User: The target is D-alanine--D-alanine ligase, a cell wall synthesis enzyme, from an unclassified Candidatus Omnitrophota bacterium, possibly just one domain of it.

Target: MARKMRIGVLMGGTSAEREISLKSGKAVLRALQSAREDALAIDIKKADKNYVTDLLFSYDIDLAFLALHGSFGEDGTIQAILDLMRIPYTGSAAFASRLSMDKLASRRLFEAAGLAVPRYFVFDKKHRRGSTSFAFPLVVKPSGCGSSIGLSIIDNQKELKAAIDLAFKYDRCVLVEEYVEGREMTVGIFEDSPLEAIEIRPRRRFFDYKAKYEQGQADYIVPAPLPLKTMQVLKDTALKAHTLLGCFFFSRVDIILNNKDIPYVLEVNTIPGFTATSLLPKAALHKGIPFQELVLAIARAALGAEKQK

Starting minibinder, 65 residues: MKEYTFEEAAEYLVMVVEGMEEEEAKELIRKFIEYNKKRGIGLFKGANDKLDEKLIDEVIERNKQ

Modelled complex:
Amino acid sequence: MARKMRIGVLMGGTSAEREISLKSGKAVLRALQSAREDALAIDIKKADKNYVTDLLFSYDIDLAFLALHGSFGEDGTIQAILDLMRIPYTGSAAFASRLSMDKLASRRLFEAAGLAVPRYFVFDKKHRRGSTSFAFPLVVKPSGCGSSIGLSIIDNQKELKAAIDLAFKYDRCVLVEEYVEGREMTVGIFEDSPLEAIEIRPRRRFFDYKAKYEQGQADYIVPAPLPLKTMQVLKDTALKAHTLLGCFFFSRVDIILNNKDIPYVLEVNTIPGFTATSLLPKAALHKGIPFQELVLAIARAALGAEKQK
Amino acid sequence: MKEYTFEEAAEYLVMVVEGMEEEEAKELIRKFIEYNKKRGIGLFKGANDKLDEKLIDEVIERNKQ
């Protein structure tokens, strides 16, 4: 008899996102096992490619469900390894993952395609000097890291050097961009189609945008309270960003909607948080797709072996 | 079934994986060949079974000094 497909849920990693990755991976694992799939956890404890190759070799899996957030898992590395090991895997392929993780490269593609992005300067270790022509506040962040890792919001020129030095701890390329005032939105993509936008509202009551980012706590409004036309603009914008980067099946696109209802694309996350209360699952649930169904659909899409035709 | 030359696989790894050195890529590919052999999957051969020639070209352009 043909043996049942063995699904390895890859989780953990060594980045600052390890704990969230473990939570996502365990939630995925429980959903797969509850659906009676032959699934097991694979905790990646070193970012060493030889270590990971040997580890995957020892488990003899037929499908990799990727719950690795951040470097190694979202930058194309694990995808390239799995490609050459001939193991199917969930989500976007290696190049789309690398491109999506690279804020500079993705911003340049968004601009070329007519999507609005915050105006920005690029710093690297050879070009560390620059005055900014943008009004403060400014956002300083590493190009190749997700979320708020190494991010600073600065109010004056004196803060710039320290903010850039912090960001350089995480990448050789640093963006300094204008602060776009507006409503924070995120749009999940599932089955290569946009879900309803979620509005992210900081729980802070005071006016200071700095306090908003320092706490990292927010309320999520599902769906975002928007006119139908504005919601459609966000969904179309997110789908365009997802498609432009060559993403596959699912992602989550972060957008600032300014006071003129213009969407500014910040980034595309190819492996967003994946607990039952994470943003992509919340948006899917609003559409009537429970977490277990979401997980199974993602696994099945990878087994189709047809990420591109 | 798609097949890759050893050189094509090494170049793919070097182009896509940040910081990958040629000798590291070759070591990994030898492991991939051994693993695939145990699964009854053929060895890498020369062919047009590119992982994505367009992808490789785009990475080269991006990584130009």

Where does it sit?

Reply: On a mostly helical surface, where target A80, I81, L84 and M85 form a nonpolar patch bordered by charged residues such as K49, D54, D83, R86 and R98. Every structure and outcome here is a computed prediction, untested by experiment.

User: What does E24K/R39V do to this first template?

Reply: The modelled interaction gets weaker. Binder E24 only grazes target K49, and R39 grazes target D60. Both mutations remove a charge complementary to its neighbour, which may matter, but the mutant has no reliable placement to examine.

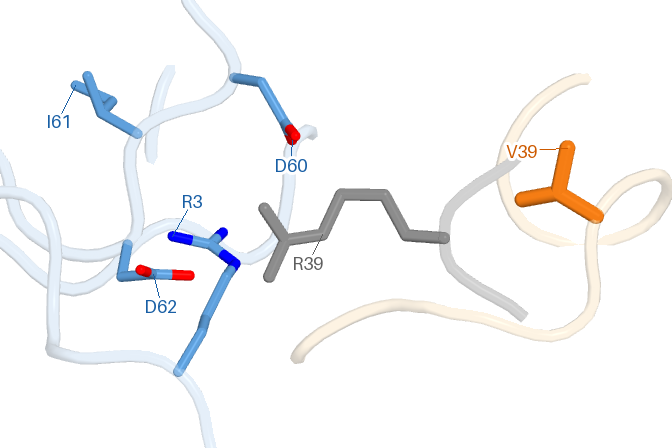
R39V overlaid on the template's pose near target R3, D60, I61 and D62, with the old side chain gray, the new one orange and target residues blue. In every panel, a dashed line is a polar contact in that particular model; the text goes by what most predictions agree on, which may be fewer bonds.

User: And A9T/V17T?

Reply: A predicted loss, with the pose uncertain. In the binder's first helix, A9 touches target L84 and V17 touches target T77. Threonine brings hydroxyls that may be poorly satisfied in these contacts.

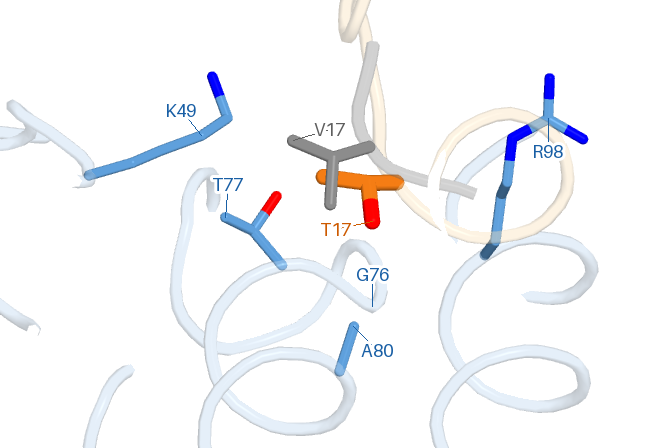
V17T with target K49, T77 and A80.

User: How about M20E/F32R?

Reply: The modelled interface deteriorates, and no convincing pose emerges. Binder M20 lies against target K49, while F32, in the second helix, covers target T53, I81, L84 and M85. Burying arginine there is probably costly, though M20E may contribute.

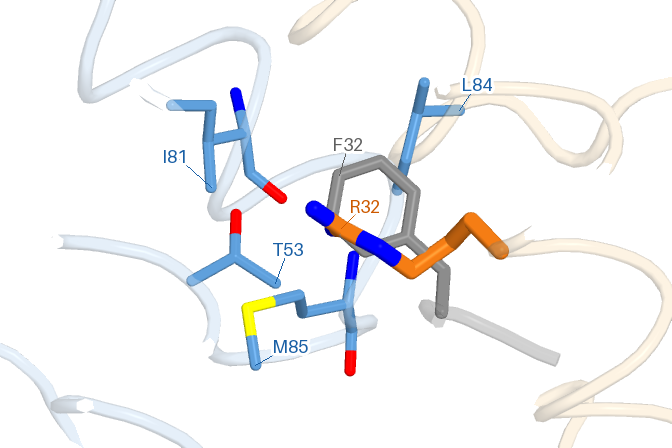
F32R overlaid on the template's pose, with target T53, I81, L84 and M85.

User: What about V17I/M20K?

Reply: A large predicted gain, making this the template. Binder K20, in a loop, trades methionine's contact with target K49 for a salt bridge to D48. I17 leaves target T77 and just brushes K49. The binder shifts: its Y4 hydrogen-bonds to the target D83 backbone and its E11 meets target F95, while the A9 contact with L84 and the hydrogen bonds from Y12 to D83 and V16 to R98 disappear. The new charge pair may favor this pose, but neither mutation is isolated.

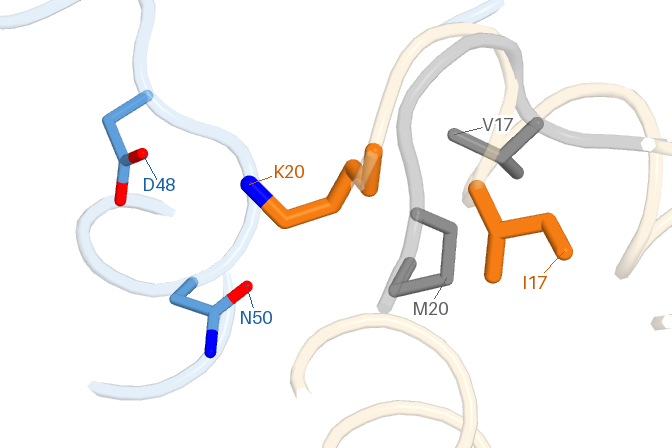
V17I/M20K near target D48 and N50, with the old binder overlaid on the new pose.

User: What happens with Y4L/F32Y?

Reply: It is expected to reduce affinity sharply, and the placement is unreliable. Leucine cannot make binder Y4's side-chain hydrogen bond to target D83, and Y32 brings a hydroxyl to the largely nonpolar patch. Either could be responsible.

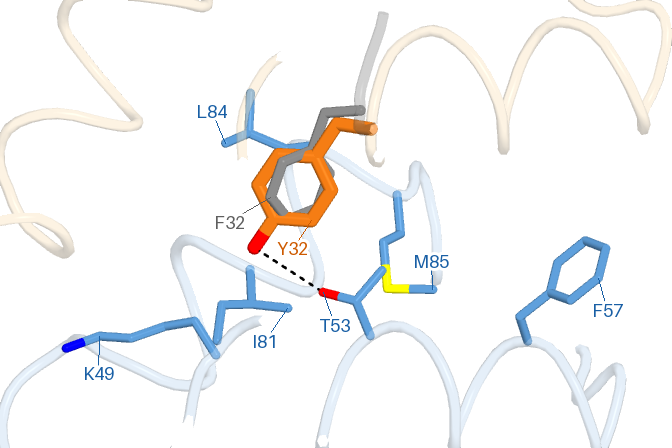
F32Y with target T53, F57, I81, L84 and M85.

User: And Y12W/Y35R?

Reply: The modelled interaction gets much weaker, without a dependable pose. Binder Y12 nestles among target A80, D83, L84, A94 and F95, where tryptophan may be too bulky. Arginine probably suits target F57 and M85 less than binder Y35's ring does.

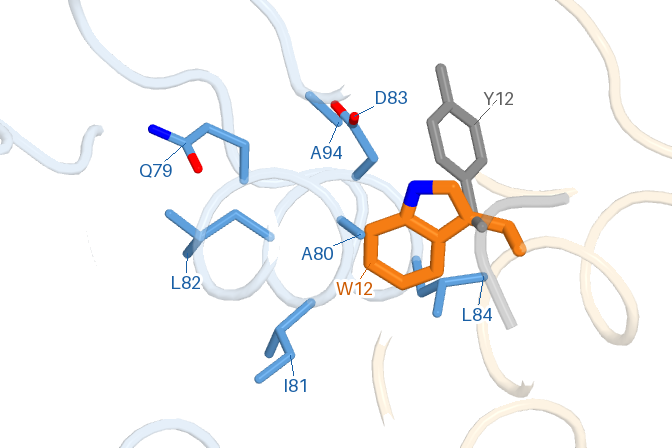
Y12W overlaid on the template's pose, with target A80, D83, L84 and A94.

User: How does K31Y/I41M fare?

Reply: It is predicted to diminish binding greatly. Binder residue 31 exchanges its salt bridge with target D54 for a neutral hydrogen bond and a contact with T53. M41 touches target R86, as isoleucine does. Binder L28 loses target T53, and R39 loses its hydrogen bond to the M85 backbone. The missing charge pair is a plausible cause.

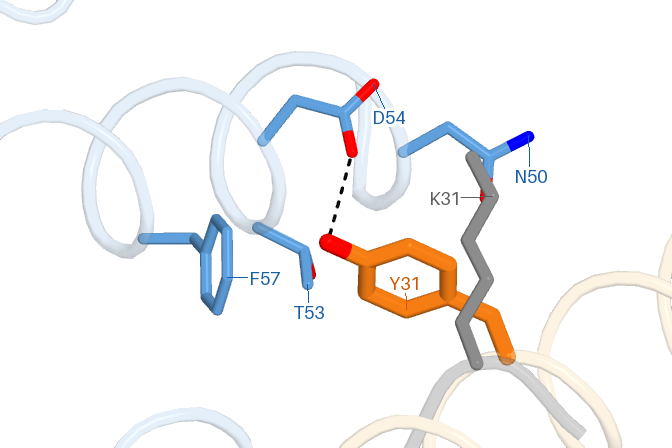
K31Y with target N50, T53, D54 and F57.

User: What about E24L/L43I?

Reply: A large predicted loss, with no trustworthy pose. Binder E24 hardly reaches target N50, but loop residue L43 rests on target L84 and hydrogen-bonds to R86 through its backbone. Isoleucine's branching next to the backbone might disturb that arrangement.

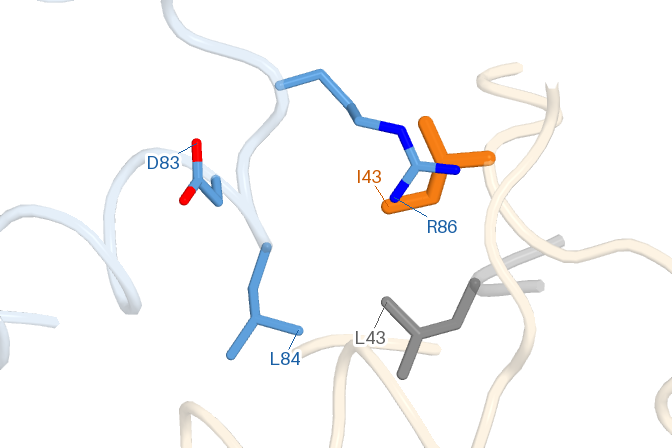
L43I overlaid on the template's pose, with target D83, L84 and R86.

User: And K20M/I41L?

Reply: The modelled interface deteriorates badly. Binder M20 gives up target D48 for K49, while L41 still touches R86. The pose shifts, restoring the starting A9 contact and Y12 hydrogen bond but breaking those from binder K2 to target R86 and Y4 to D83. Since I17 remains, it seems insufficient alone to hold the template's pose.

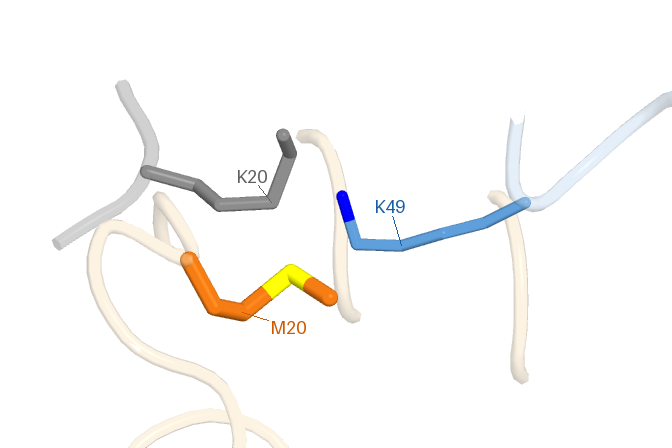
K20M beside target K49, with the old binder overlaid on the new pose.

User: What does E11F/M15L do?

Reply: Predicted binding falls steeply. Binder F11 keeps glutamate's contact with target F95. M15 spans target G76, A80, A94, F95 and R98, whereas L15 retains only A80 and adds a backbone hydrogen bond to K49. Binder Y12 also loses target F95, and L28 loses N50. Leucine may fit poorly, but F11 could share the blame.

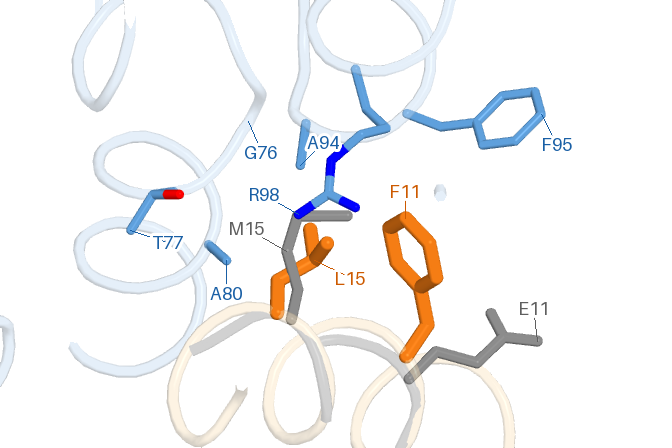
E11F/M15L with target A80, A94, F95 and R98.

User: How about K31P/L43F?

Reply: The modelled interaction weakens severely, and the pose is doubtful. Proline removes binder K31's salt bridge to target D54 and probably distorts the second helix. Phenylalanine may also crowd target L84.

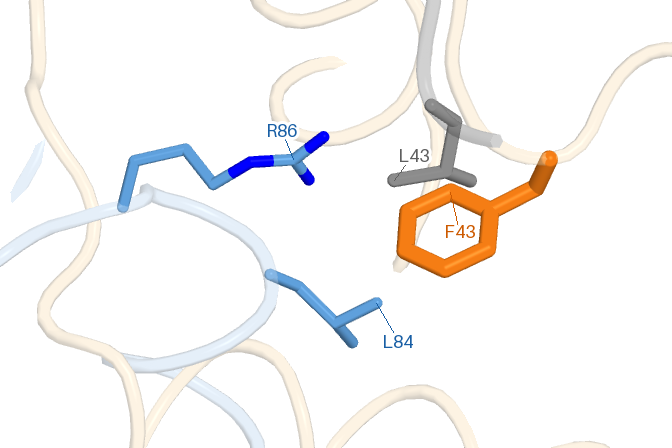
L43F overlaid on the template's pose, with target L84 and R86.

User: And K2E/R39I?

Reply: Affinity is expected to drop considerably, with no credible placement. Isoleucine cannot replace binder R39's side-chain hydrogen bond to the target M85 backbone. Binder K2 bonds to target R86 through its backbone, so any cost of glutamate there is harder to explain.

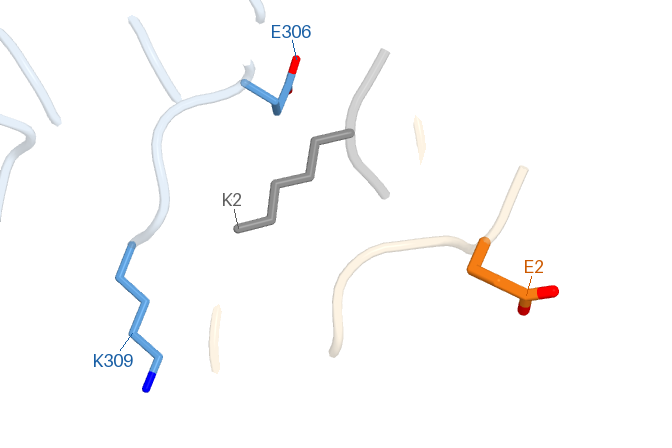
K2E overlaid on the template's pose, with target E306 and K309.

User: What about K2L/F32Y?

Reply: A heavy predicted loss. Binder L2 keeps the backbone bond to target R86, although neighbouring M1 loses that residue. Y32 hydrogen-bonds to target T53 but lets go of I81 and binder K20 picks up target K49. Both F32Y mutants fare poorly, suggesting that the patch prefers a plain ring, though each carries another mutation.

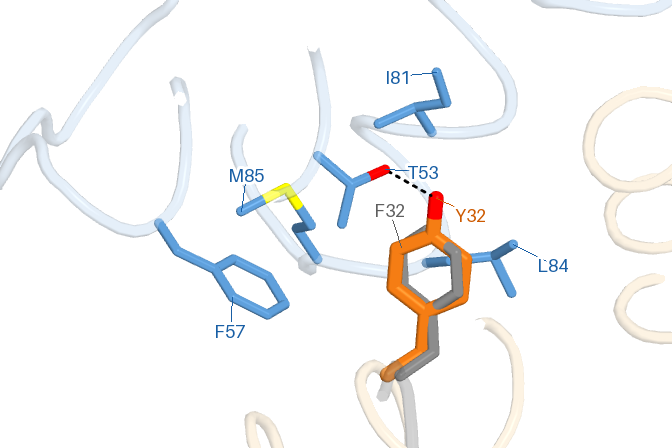
F32Y with target T53, I81, L84 and M85.

User: How does M15W/K31Q fare?

Reply: The modelled interface gets far worse, and its geometry is unresolved. Tryptophan may overfill binder M15's space near target A80 and A94, and neutral glutamine cannot form a salt bridge with target D54.

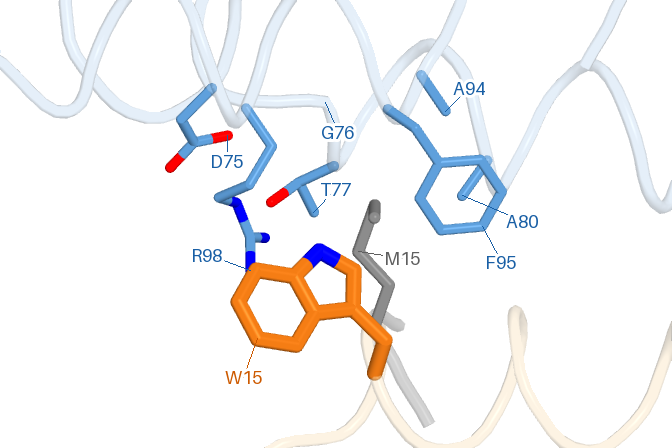
M15W overlaid on the template's pose, with target G76, A80, A94, F95 and R98.

User: And K20L/L43M?

Reply: It is predicted to diminish binding substantially. Binder L20 leans on target K49 instead of pairing with D48, and M43 loses L84 and scarcely reaches R86. Binder Y4 leaves target D83 and R86 for L84, while the starting A9 contact and Y12 hydrogen bond return. The resemblance to K20M/I41L suggests that lysine helps set the pose.

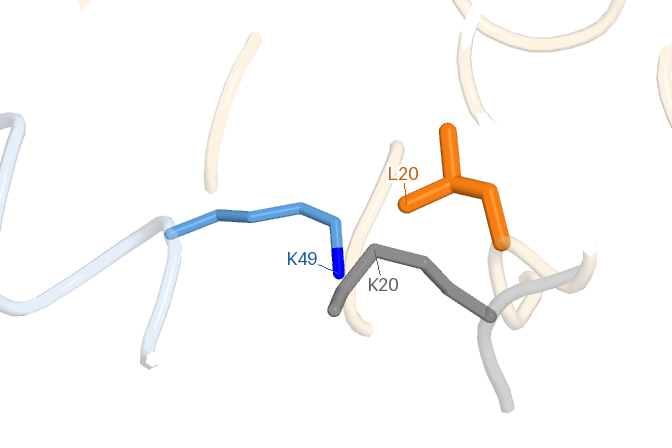
K20L beside target K49, with the old binder overlaid on the new pose.

User: What happens with Y12Q/E18D?

Reply: The modelled interaction gets weaker. Binder Q12 gains a hydrogen bond to target D83 but loses A94 and F95. D18 keeps the backbone bond to target K49 but loses glutamate's salt bridge to R98, perhaps because it is shorter. Binder E11 and M15 also lose target F95.

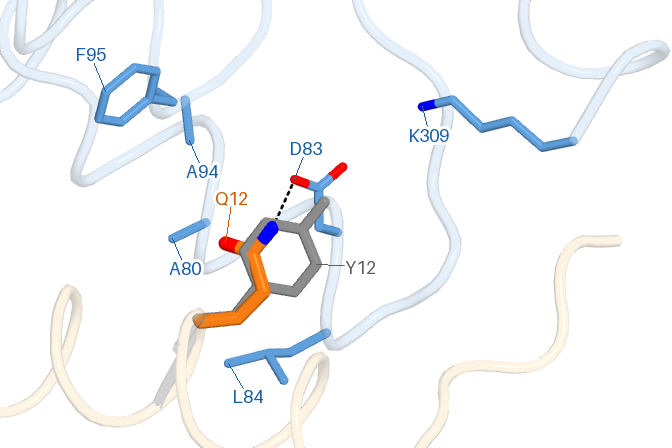
Y12Q with target A80, D83, L84, A94 and F95.

User: What about M15I/D52E?

Reply: It is expected to enhance affinity and becomes the template. Binder I15 keeps target A80 and R98 but drops G76, A94 and F95. Binder V16 gains target L84 as L43 loses it. Residue 52, in the binder's third helix, has no lasting target contact before or after. The contacts don't clearly explain the gain, and neither mutation can take sole credit.

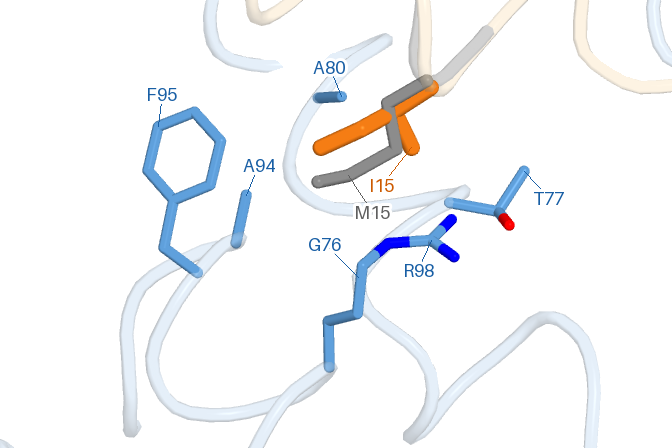
M15I with target G76, A80, A94, F95 and R98.

User: Which design comes out best, and what does this target want?

Reply: The best carries M15I/V17I/M20K/D52E, with a confidently modelled interface and a large predicted gain over the start.

Final sequence: MKEYTFEEAAEYLVIVIEGKEEEEAKELIRKFIEYNKKRGIGLFKGANDKLEEKLIDEVIERNKQ

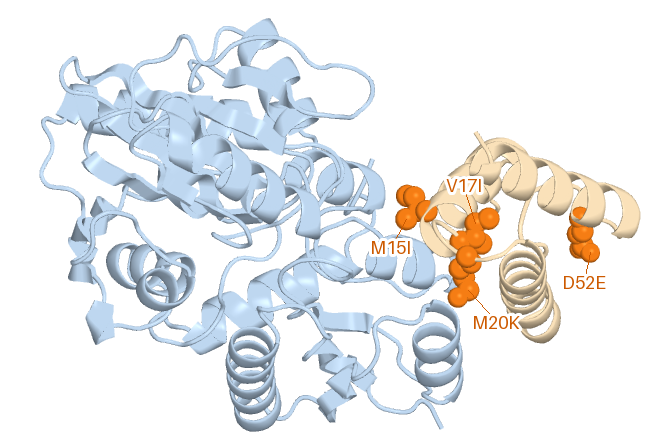
The final complex, with the target pale blue, the binder pale orange and the mutated side chains as orange spheres.

The predictions favor nonpolar cover for the central patch: binder F32 over target I81, L84 and M85, Y12 and V16 over A80 and L84, I15 beside A80, and Y35 against F57 and M85. Around it they favor long, complementary charges, pairing binder K20 with target D48, K31 with D54, and E18 with R98. Binder Y4, N36 and R39 supply hydrogen bonds to the target backbone at D83, L84 and M85, respectively.

They disfavor neutral residues at binder positions 20 and 31, a charge or hydroxyl at 32, tryptophan at 12 or 15, and replacing L43. An added hydrogen bond does not reliably make up for lost nonpolar contact or a salt bridge. Because mutations come in pairs, each single-position preference remains an inference.